Ranking minibinder variants against a staphylococcal SH3b domain-containing protein

The target is an SH3b domain-containing protein from Staphylococcaceae.

Target sequence: MSEQATFKVGSEQIAVHMIGPFVNMAISGWLQPGESIKYDEVMLQDGHVWVGYDSYNGRRYLPIRTWNRVAPPNHGVGSLWGVIK

Starting binder sequence: MTKAEQRYVRRLDKLMAQLDVMQARLVEMMNTGKASKGEIDKLGAEMRKIYRAYRATQDAYNQ

Predicted complex (target, then binder):
């Protein structure tokens, strides 16, 4: 699903994943509280809501909240781990 | 579950199994430091192809 916005990390660092939106994919780094990224993709996968974005070193995936593994429209999501602006 | 849904699930499972094996290899290469950056990048590119096939399969099912 295409969406362009900015996500700013809240109080806790979040792992940035390579390859795809799965928690077991290799971590390329961590976004620290207050850091922001512009994303252009939103995905429901692997128990989370993920955003996808292009970084200087390739495509990256960041989980931004939990997802209850129920397909839309009756899906449920947890609290956002930051803010979208 | 329909036969089409079963085929779709099997396709996704197969693709994820491929990614799991490749991911274990990639993490080993990154952690040990024995692989060159080029070797790591090549495996990452192959893994991204598998992930794109996974996404394409999901998207086709949802259409």
């Amino acid at each position: 699903m295409s969406e362009q916005a900015t996500f700013k990390v809240g109080s806790e660092q979040i792992a940035v994943h390579m390859i795809g939106p799965f928690v077991n994919m290799a971590i390329s780094g961590w976004l620290q509280p207050g850091e922001s990224i512009k994303y252009d993709e939103v995905m429901l996968q692997d128990g989370h809501v993920w955003v996808g974005y292009d970084s200087y070193n390739g495509r990256r995936y960041l989980p931004i909240r939990t997802w209850n593994r129920v397909a839309p429209p009756n899906h449920g999501v947890g609290s956002l781990w930051g803010v979208i602006k | 579950m329909t036969k089409a849904e079963q085929r779709y699930v099997r396709r996704l499972d197969k693709l994820m199994a491929q990614l799991d094996v490749m991911q274990a290899r990639l993490v080993e290469m990154m952690n040990t430091g024995k692989a060159s950056k080029g070797e790591i990048d090549k495996l990452g590119a192959e893994m991204r192809k598998i992930y794109r096939a996974y996404r394409a399969t999901q998207d086709a099912y949802n259409q």

All structures and binding effects described here are computed predictions, and none has been measured in an experiment.

1. What happens when G44V puts a side chain on the second helix of the starting binder, which cannot be placed reliably on the target? The result is a large predicted gain, and this mutant becomes the current lead. V44 rests against the target's M18. Valine probably helps by offering a nonpolar surface to the methionine, and replacing a flexible glycine may also steady the helix.

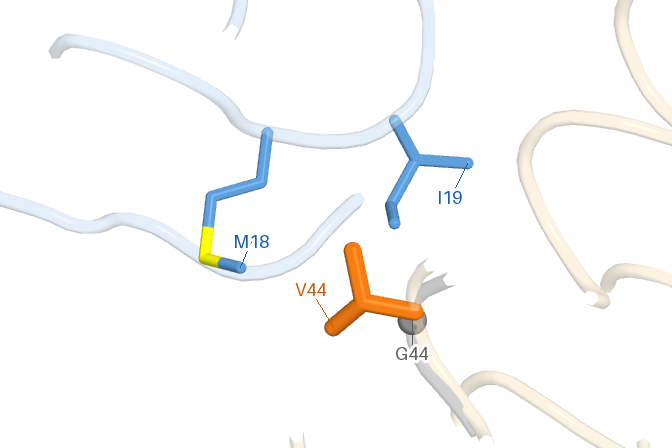
G44V is shown near target M18 and I19, with the old residue in gray, the new side chain in orange and target residues in blue. Throughout, dashed lines are the polar contacts of just the one model drawn; the text follows the consensus of the predictions, so the two can differ.

2. Binder L26, on the first helix, only grazes target I19 and A26, so how much does rearranging its atoms with L26I matter? The mutant is strongly disfavored by the calculation, and L26 stays. No dependable binding arrangement emerges. Isoleucine branches next to the backbone and may fit this helical site poorly, though such light contacts hardly explain the size of the effect.

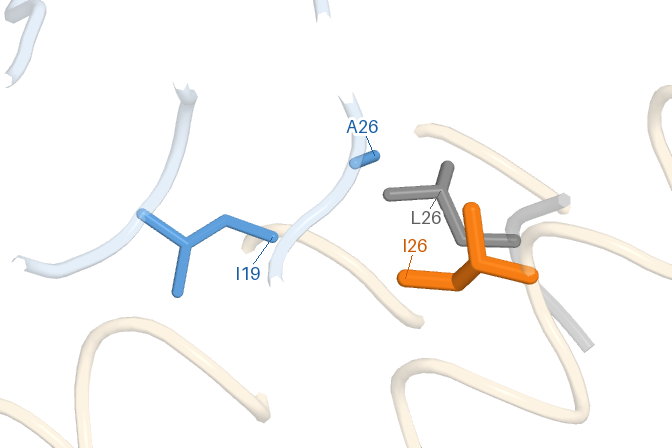
L26I is shown beside target I19 and A26.

3. What does R55P do on the second helix, where the binder's arginine forms a salt bridge with target E41? The modelled interaction gets much weaker, and the current lead stands. The mutant has no well-defined position on the target. Proline removes the positive charge and cannot donate a backbone hydrogen bond, so it probably harms both the charge pairing and the helix.

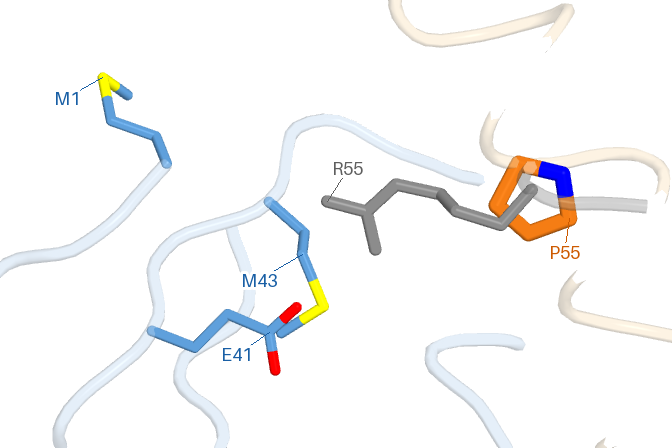
R55P is shown with target M1, E41 and M43.

4. Binder Q23 lies against target N24 and M25 and hydrogen-bonds to the backbone of N24 and A26, while binder Y51 covers target I19, G20, P21, F22 and Y61. How do Q23I and Y51R fare together? They bring a large predicted loss and are dropped. The binder's placement becomes uncertain. Isoleucine's side chain cannot hydrogen-bond, and arginine brings charge to a largely nonpolar patch, so either could be responsible.

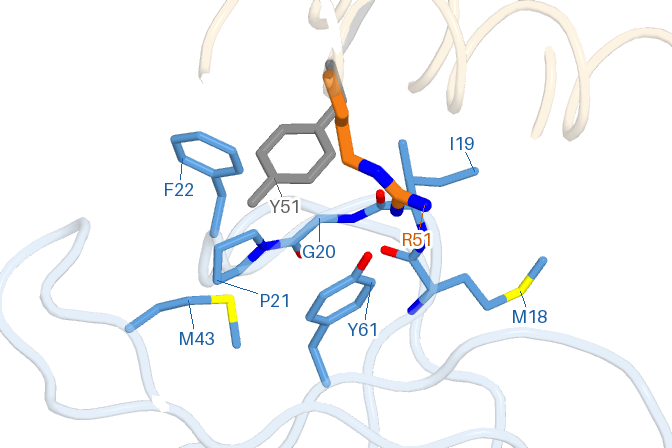
Y51R, laid onto the earlier design's pose, is shown with target M18, I19, G20, P21, F22, M43 and Y61.

5. What about Y51L with Y54N, given that binder Y51 covers that same patch and binder Y54 leans on target F22? This mutant underperforms badly in silico, so both tyrosines remain. It finds no reliable seat on the target. Losing the rings plausibly strips away the broad surfaces that meet target P21 and F22, but the effects of the two mutations cannot be separated.

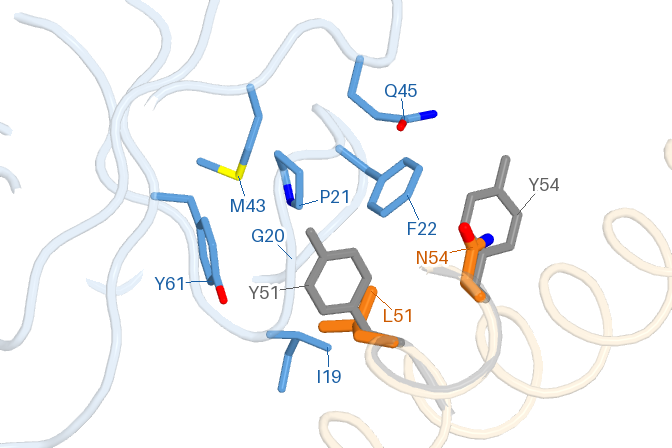
Y51L and Y54N, overlaid on the earlier design's pose, appear with target I19, G20, P21, F22, M43, Q45 and Y61.

6. With R55H, can histidine take over the binder's salt bridge to target E41? The calculation disfavors the mutant, though less severely than the proline version, and R55 is retained. H55 only brushes E41. Being shorter than arginine and mostly uncharged at neutral pH, histidine is probably a poorer partner for the glutamate.

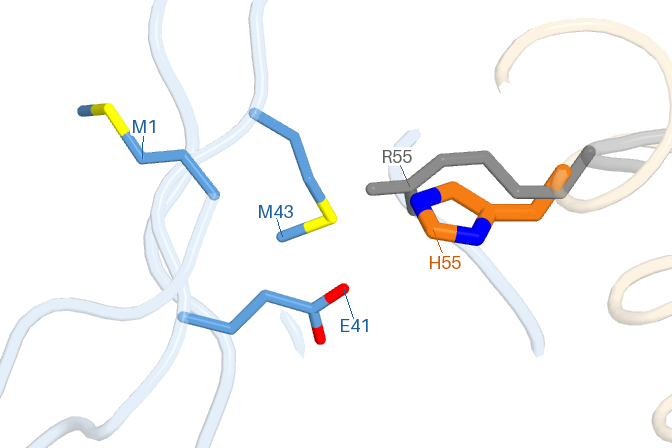
R55H appears alongside target M1, E41 and M43.

7. Binder D20 hydrogen-bonds to target N24 from the first helix, so what follows from D20P? A large predicted loss follows, leaving the current lead unchanged. The complex can no longer be modelled with confidence. Proline offers nothing polar to the asparagine and may also distort the helix that presents the binder's Q23.

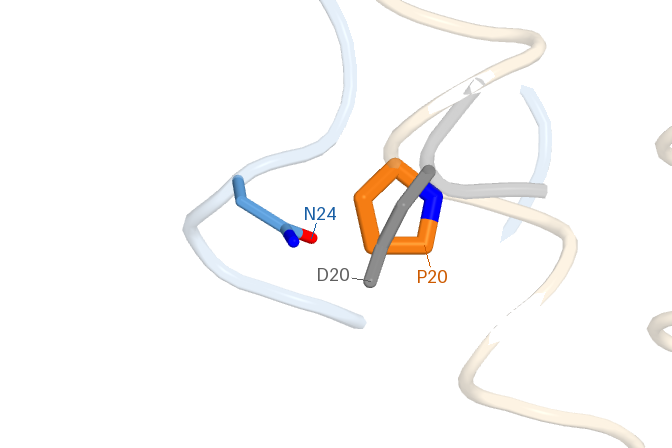
D20P is shown next to target N24.

8. Binder V44 touches target M18, and binder M47 touches target I19. What comes of changing both through V44F and M47L? The mutant outperforms the current lead in silico and replaces it. F44 and L47 keep the same respective partners, while binder Q23 gains contact with target I19 and stops nestling against N24, though it still bonds to that backbone. The larger ring may cover M18 more fully, but neither mutation can take the credit alone.

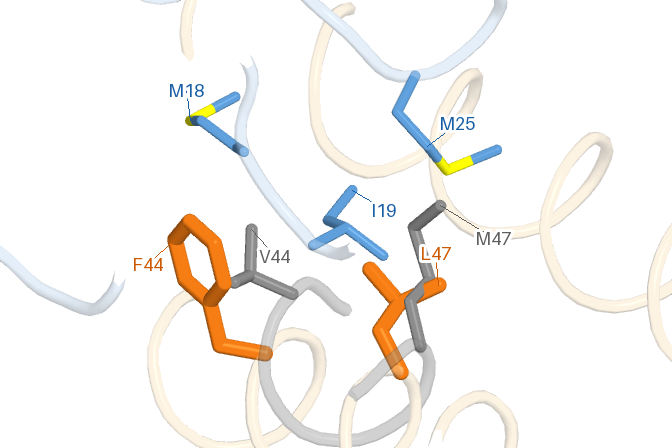
V44F and M47L are shown with target M18, I19 and M25.

9. How does the binder respond to V27S and Y51K, when V27 skims target A26 and Y51 now lies over target G20, P21 and F22? The modelled interaction becomes far weaker, and neither mutation is kept. No trustworthy pose is found. Both mutations make the binding face more polar, and a flexible, charged lysine seems a poor substitute for a ring, although the serine may contribute too.

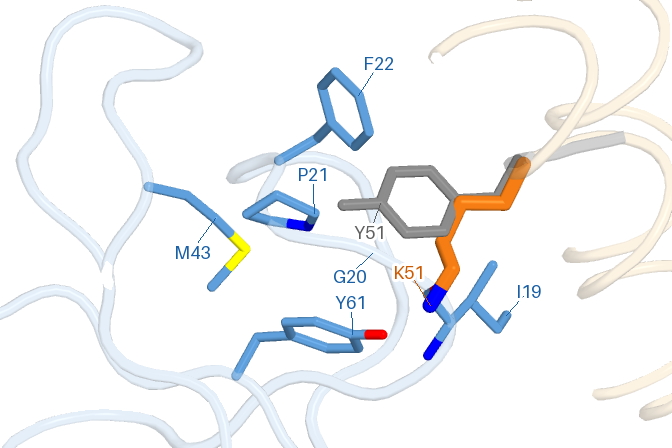
Y51K, placed on the earlier design's pose, is shown with target I19, G20, P21, F22, M43 and Y61.

10. Binder L47 sits against target I19, so what does shortening it with L47V do? The calculation heavily disfavors this mutant, and the current lead keeps leucine. The binding mode is left unresolved. Valine may be too short to reach the target's isoleucine, and it is also less comfortable in a helix.

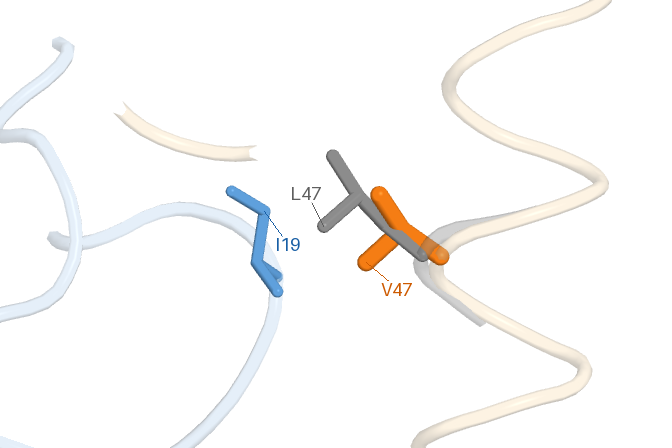
L47V is laid onto the earlier design's pose beside target I19.

11. What does L19H bring to the first helix, where binder L19 makes only glancing contact with target I19 and M25? It brings a large predicted loss and is set aside. The mutant cannot be positioned with any certainty. A polar ring may suit these nonpolar neighbors poorly in shape or chemistry, but the faint original contacts leave the cause unclear.

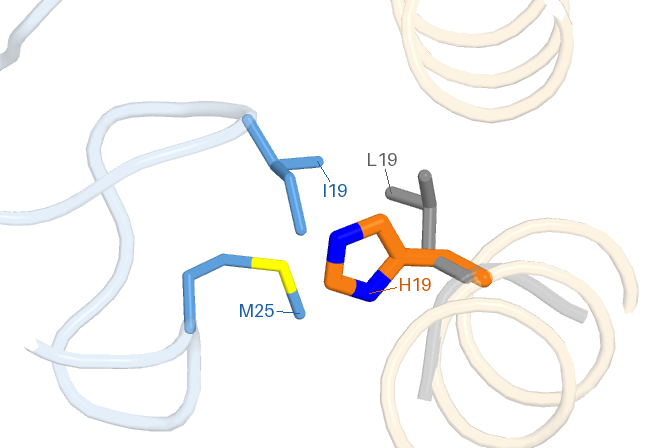
L19H, overlaid on the earlier design's pose, appears with target I19 and M25.

12. Binder D20 now just grazes target N24 and M25, while binder Q23 touches target I19 and M25 and bonds to the backbone of N24 and A26. What if D20N and Q23N make both asparagine? The calculation favors the pair, which gives the new current lead. N20 hydrogen-bonds to target N24, and N23 keeps the backbone bonds and M25 contact while giving up I19. Binder V27, M30 and F44 gain contacts with target A26, M18 and I19, respectively. A shorter side chain at 23 might let the helices settle closer, though neither mutation is tested alone.

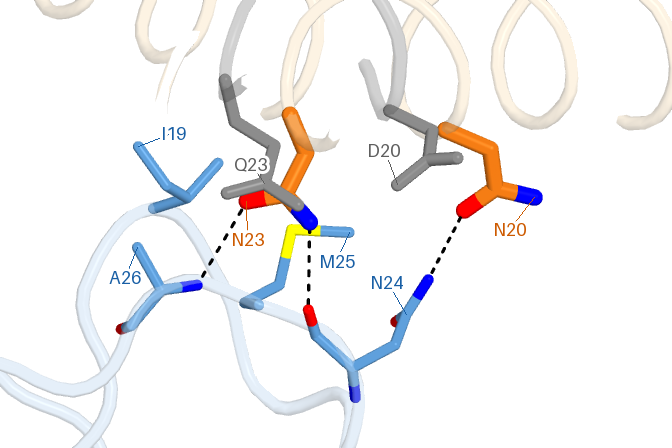
Q23N and D20N are shown with target I19, N24, M25 and A26.

13. With binder L47 still against target I19, how does a return to methionine through L47M compare? The modelled interaction gets stronger, and the mutation is carried forward. M47 also meets I19. Elsewhere, binder L26 settles against target I19 and A26, binder R48 hydrogen-bonds to the I19 backbone, and binder Y51 loses touch with target Y61. Methionine's reach and flexibility probably improve the fit, which suggests that mutant 8 advanced despite its leucine, although the surroundings have since changed.

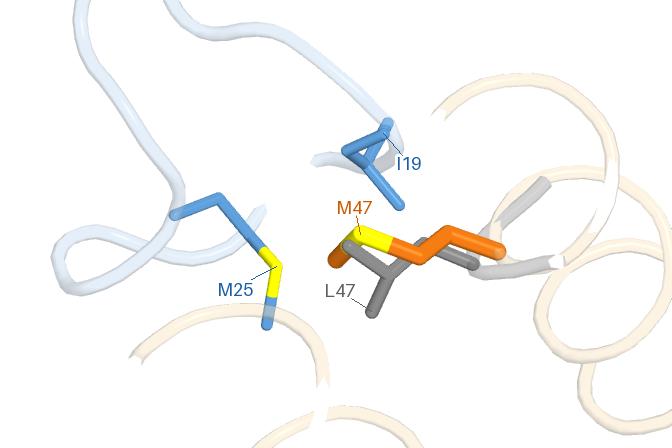
L47M is shown near target I19 and M25.

14. Y51T keeps a hydroxyl but removes the binder ring that spans target I19, G20, P21 and F22, so how does that trade work out? In silico the mutant underperforms by a wide margin, and Y51 stays. T51 hydrogen-bonds to the backbone of target I19, but the ring's packing is gone. Binder L26 also loses target A26, and binder R48 loses its hold on I19. The new bond apparently cannot repay the loss of a broad aromatic surface.

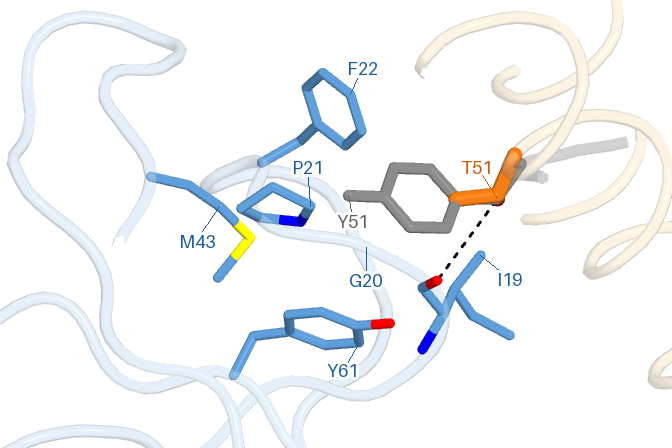
Y51T appears with target I19, G20, P21, F22, M43 and Y61.

15. What happens when L19F puts a larger nonpolar group where binder L19 lightly brushes target I19 and M25? The predicted loss is large, and the current lead is unchanged. No convincing complex forms in the model. Since histidine and phenylalanine both fare poorly, polarity alone is an unlikely explanation, and the site may have trouble accommodating a rigid ring.

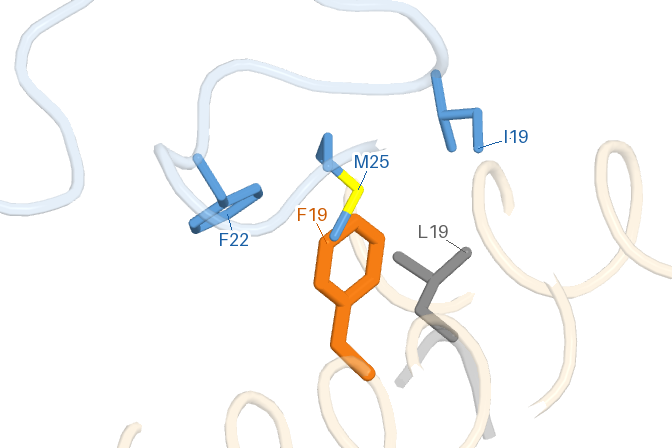
L19F is shown with target I19, F22 and M25.

16. Binder L26 contacts target I19 and A26, Y51 spans target I19 through F22, Y54 meets target F22, and Q58 hydrogen-bonds to target Q45. What is the combined effect of L26F, Y51I, Y54F and Q58N? The mutant is strongly disfavored by the calculation and is discarded. Its position is too uncertain to assign contacts. Removing the Y51 ring is a plausible cause given Y51T, but crowding at 26, the missing hydroxyl at 54 or shorter reach at 58 could also matter.

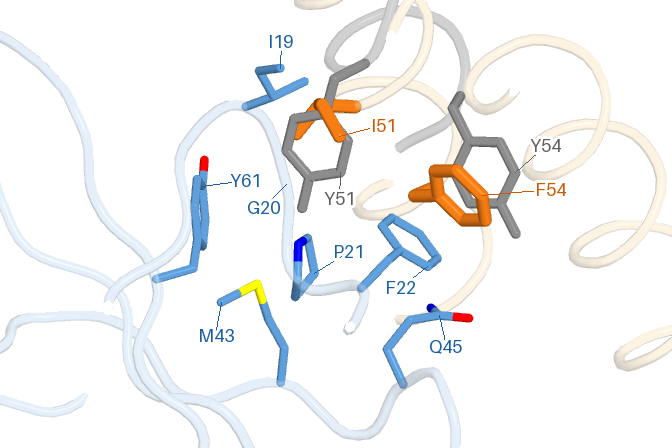
Y51I and Y54F are shown with target I19, G20, P21, F22, M43, Q45 and Y61.

17. Binder R48 lies along target I19 and R59 and hydrogen-bonds to Y61 and the I19 backbone, so what does R48L change? The modelled interaction stays about the same, and the current lead keeps R48. L48 retains only the packing against I19, while binder L26 slips away from target I19 and A26. The arginine's hydrogen bonds may be worth little overall, perhaps because they compete with water and hold a positive charge near target R59.

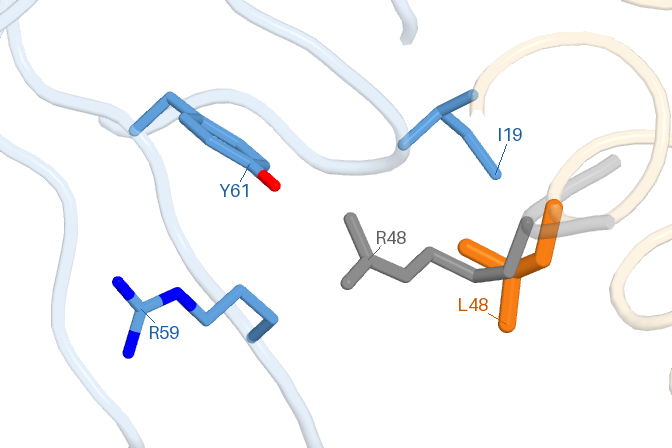
R48L is shown beside target I19, R59 and Y61.

18. Binder N20 hydrogen-bonds to target N24, binder F44 touches target M18 and I19, and binder V21 and M22 have no lasting target contact. How do N20D, V21K, M22K and F44V perform together? They yield a predicted gain, and the mutant becomes the current lead. D20 keeps the N24 bond, V44 touches I19, and neither lysine steadily engages the target. Binder L19 gains target F22, and binder Y51 regains target Y61. Binder R48 leaves target I19 and R59 and approaches the like charge of R60. These mixed contacts do not readily explain the gain, and no single mutation can be credited.

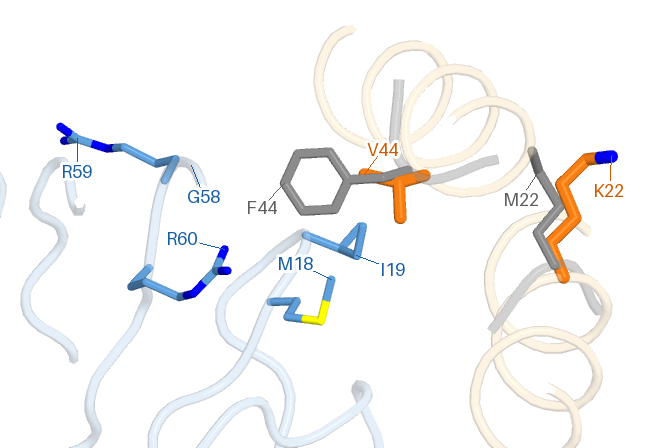
F44V and M22K are shown with target M18, I19, G58, R59 and R60.

Mutant 18 is the best design overall and far outperforms the start in silico, with a confidently modelled interface. It differs from the start by V21K, M22K, Q23N and G44V.

Final binder sequence: MTKAEQRYVRRLDKLMAQLDKKNARLVEMMNTGKASKGEIDKLVAEMRKIYRAYRATQDAYNQ

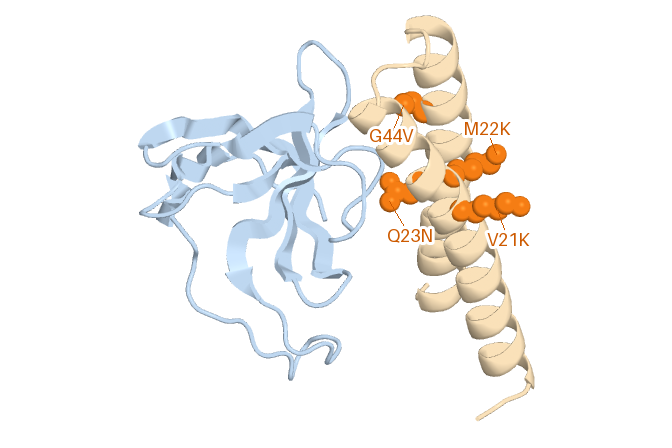
The whole final complex is shown with the target in pale blue, the binder in pale orange and the side chains that differ from the start as orange spheres.

What, then, does this target want from a binder? The predictions favor a nonpolar face fitted to the target loop that runs from M18 to A26. At its center is binder Y51, whose ring covers target I19 through F22 and Y61, while binder M16, L19 and Y54 also meet F22. Around target I19, the calculation prefers leucine at binder position 26, methionine over leucine or valine at 47, and a hydrophobic side chain at 44, where both valine and phenylalanine appear in favored designs. Binder V27 and M30 extend this face to target A26 and M18.

Around that core, the favored designs carry matched polar groups. An amide at binder position 23 bonds to the backbone of target N24 and A26, and aspartate or asparagine at 20 bonds to N24. Binder R55 pairs with target E41, and binder Y54 and Q58 hydrogen-bond to target Q45. Position 48 appears more forgiving, accepting leucine about as well as arginine.

The predictions argue against glycine at binder position 44, rings at 19, isoleucine at 26, valine at 47, histidine at 55 and proline at helical positions 20 and 55. They also argue for keeping Y51, since every mutant that replaces it, alone or in combination, shows a large predicted loss.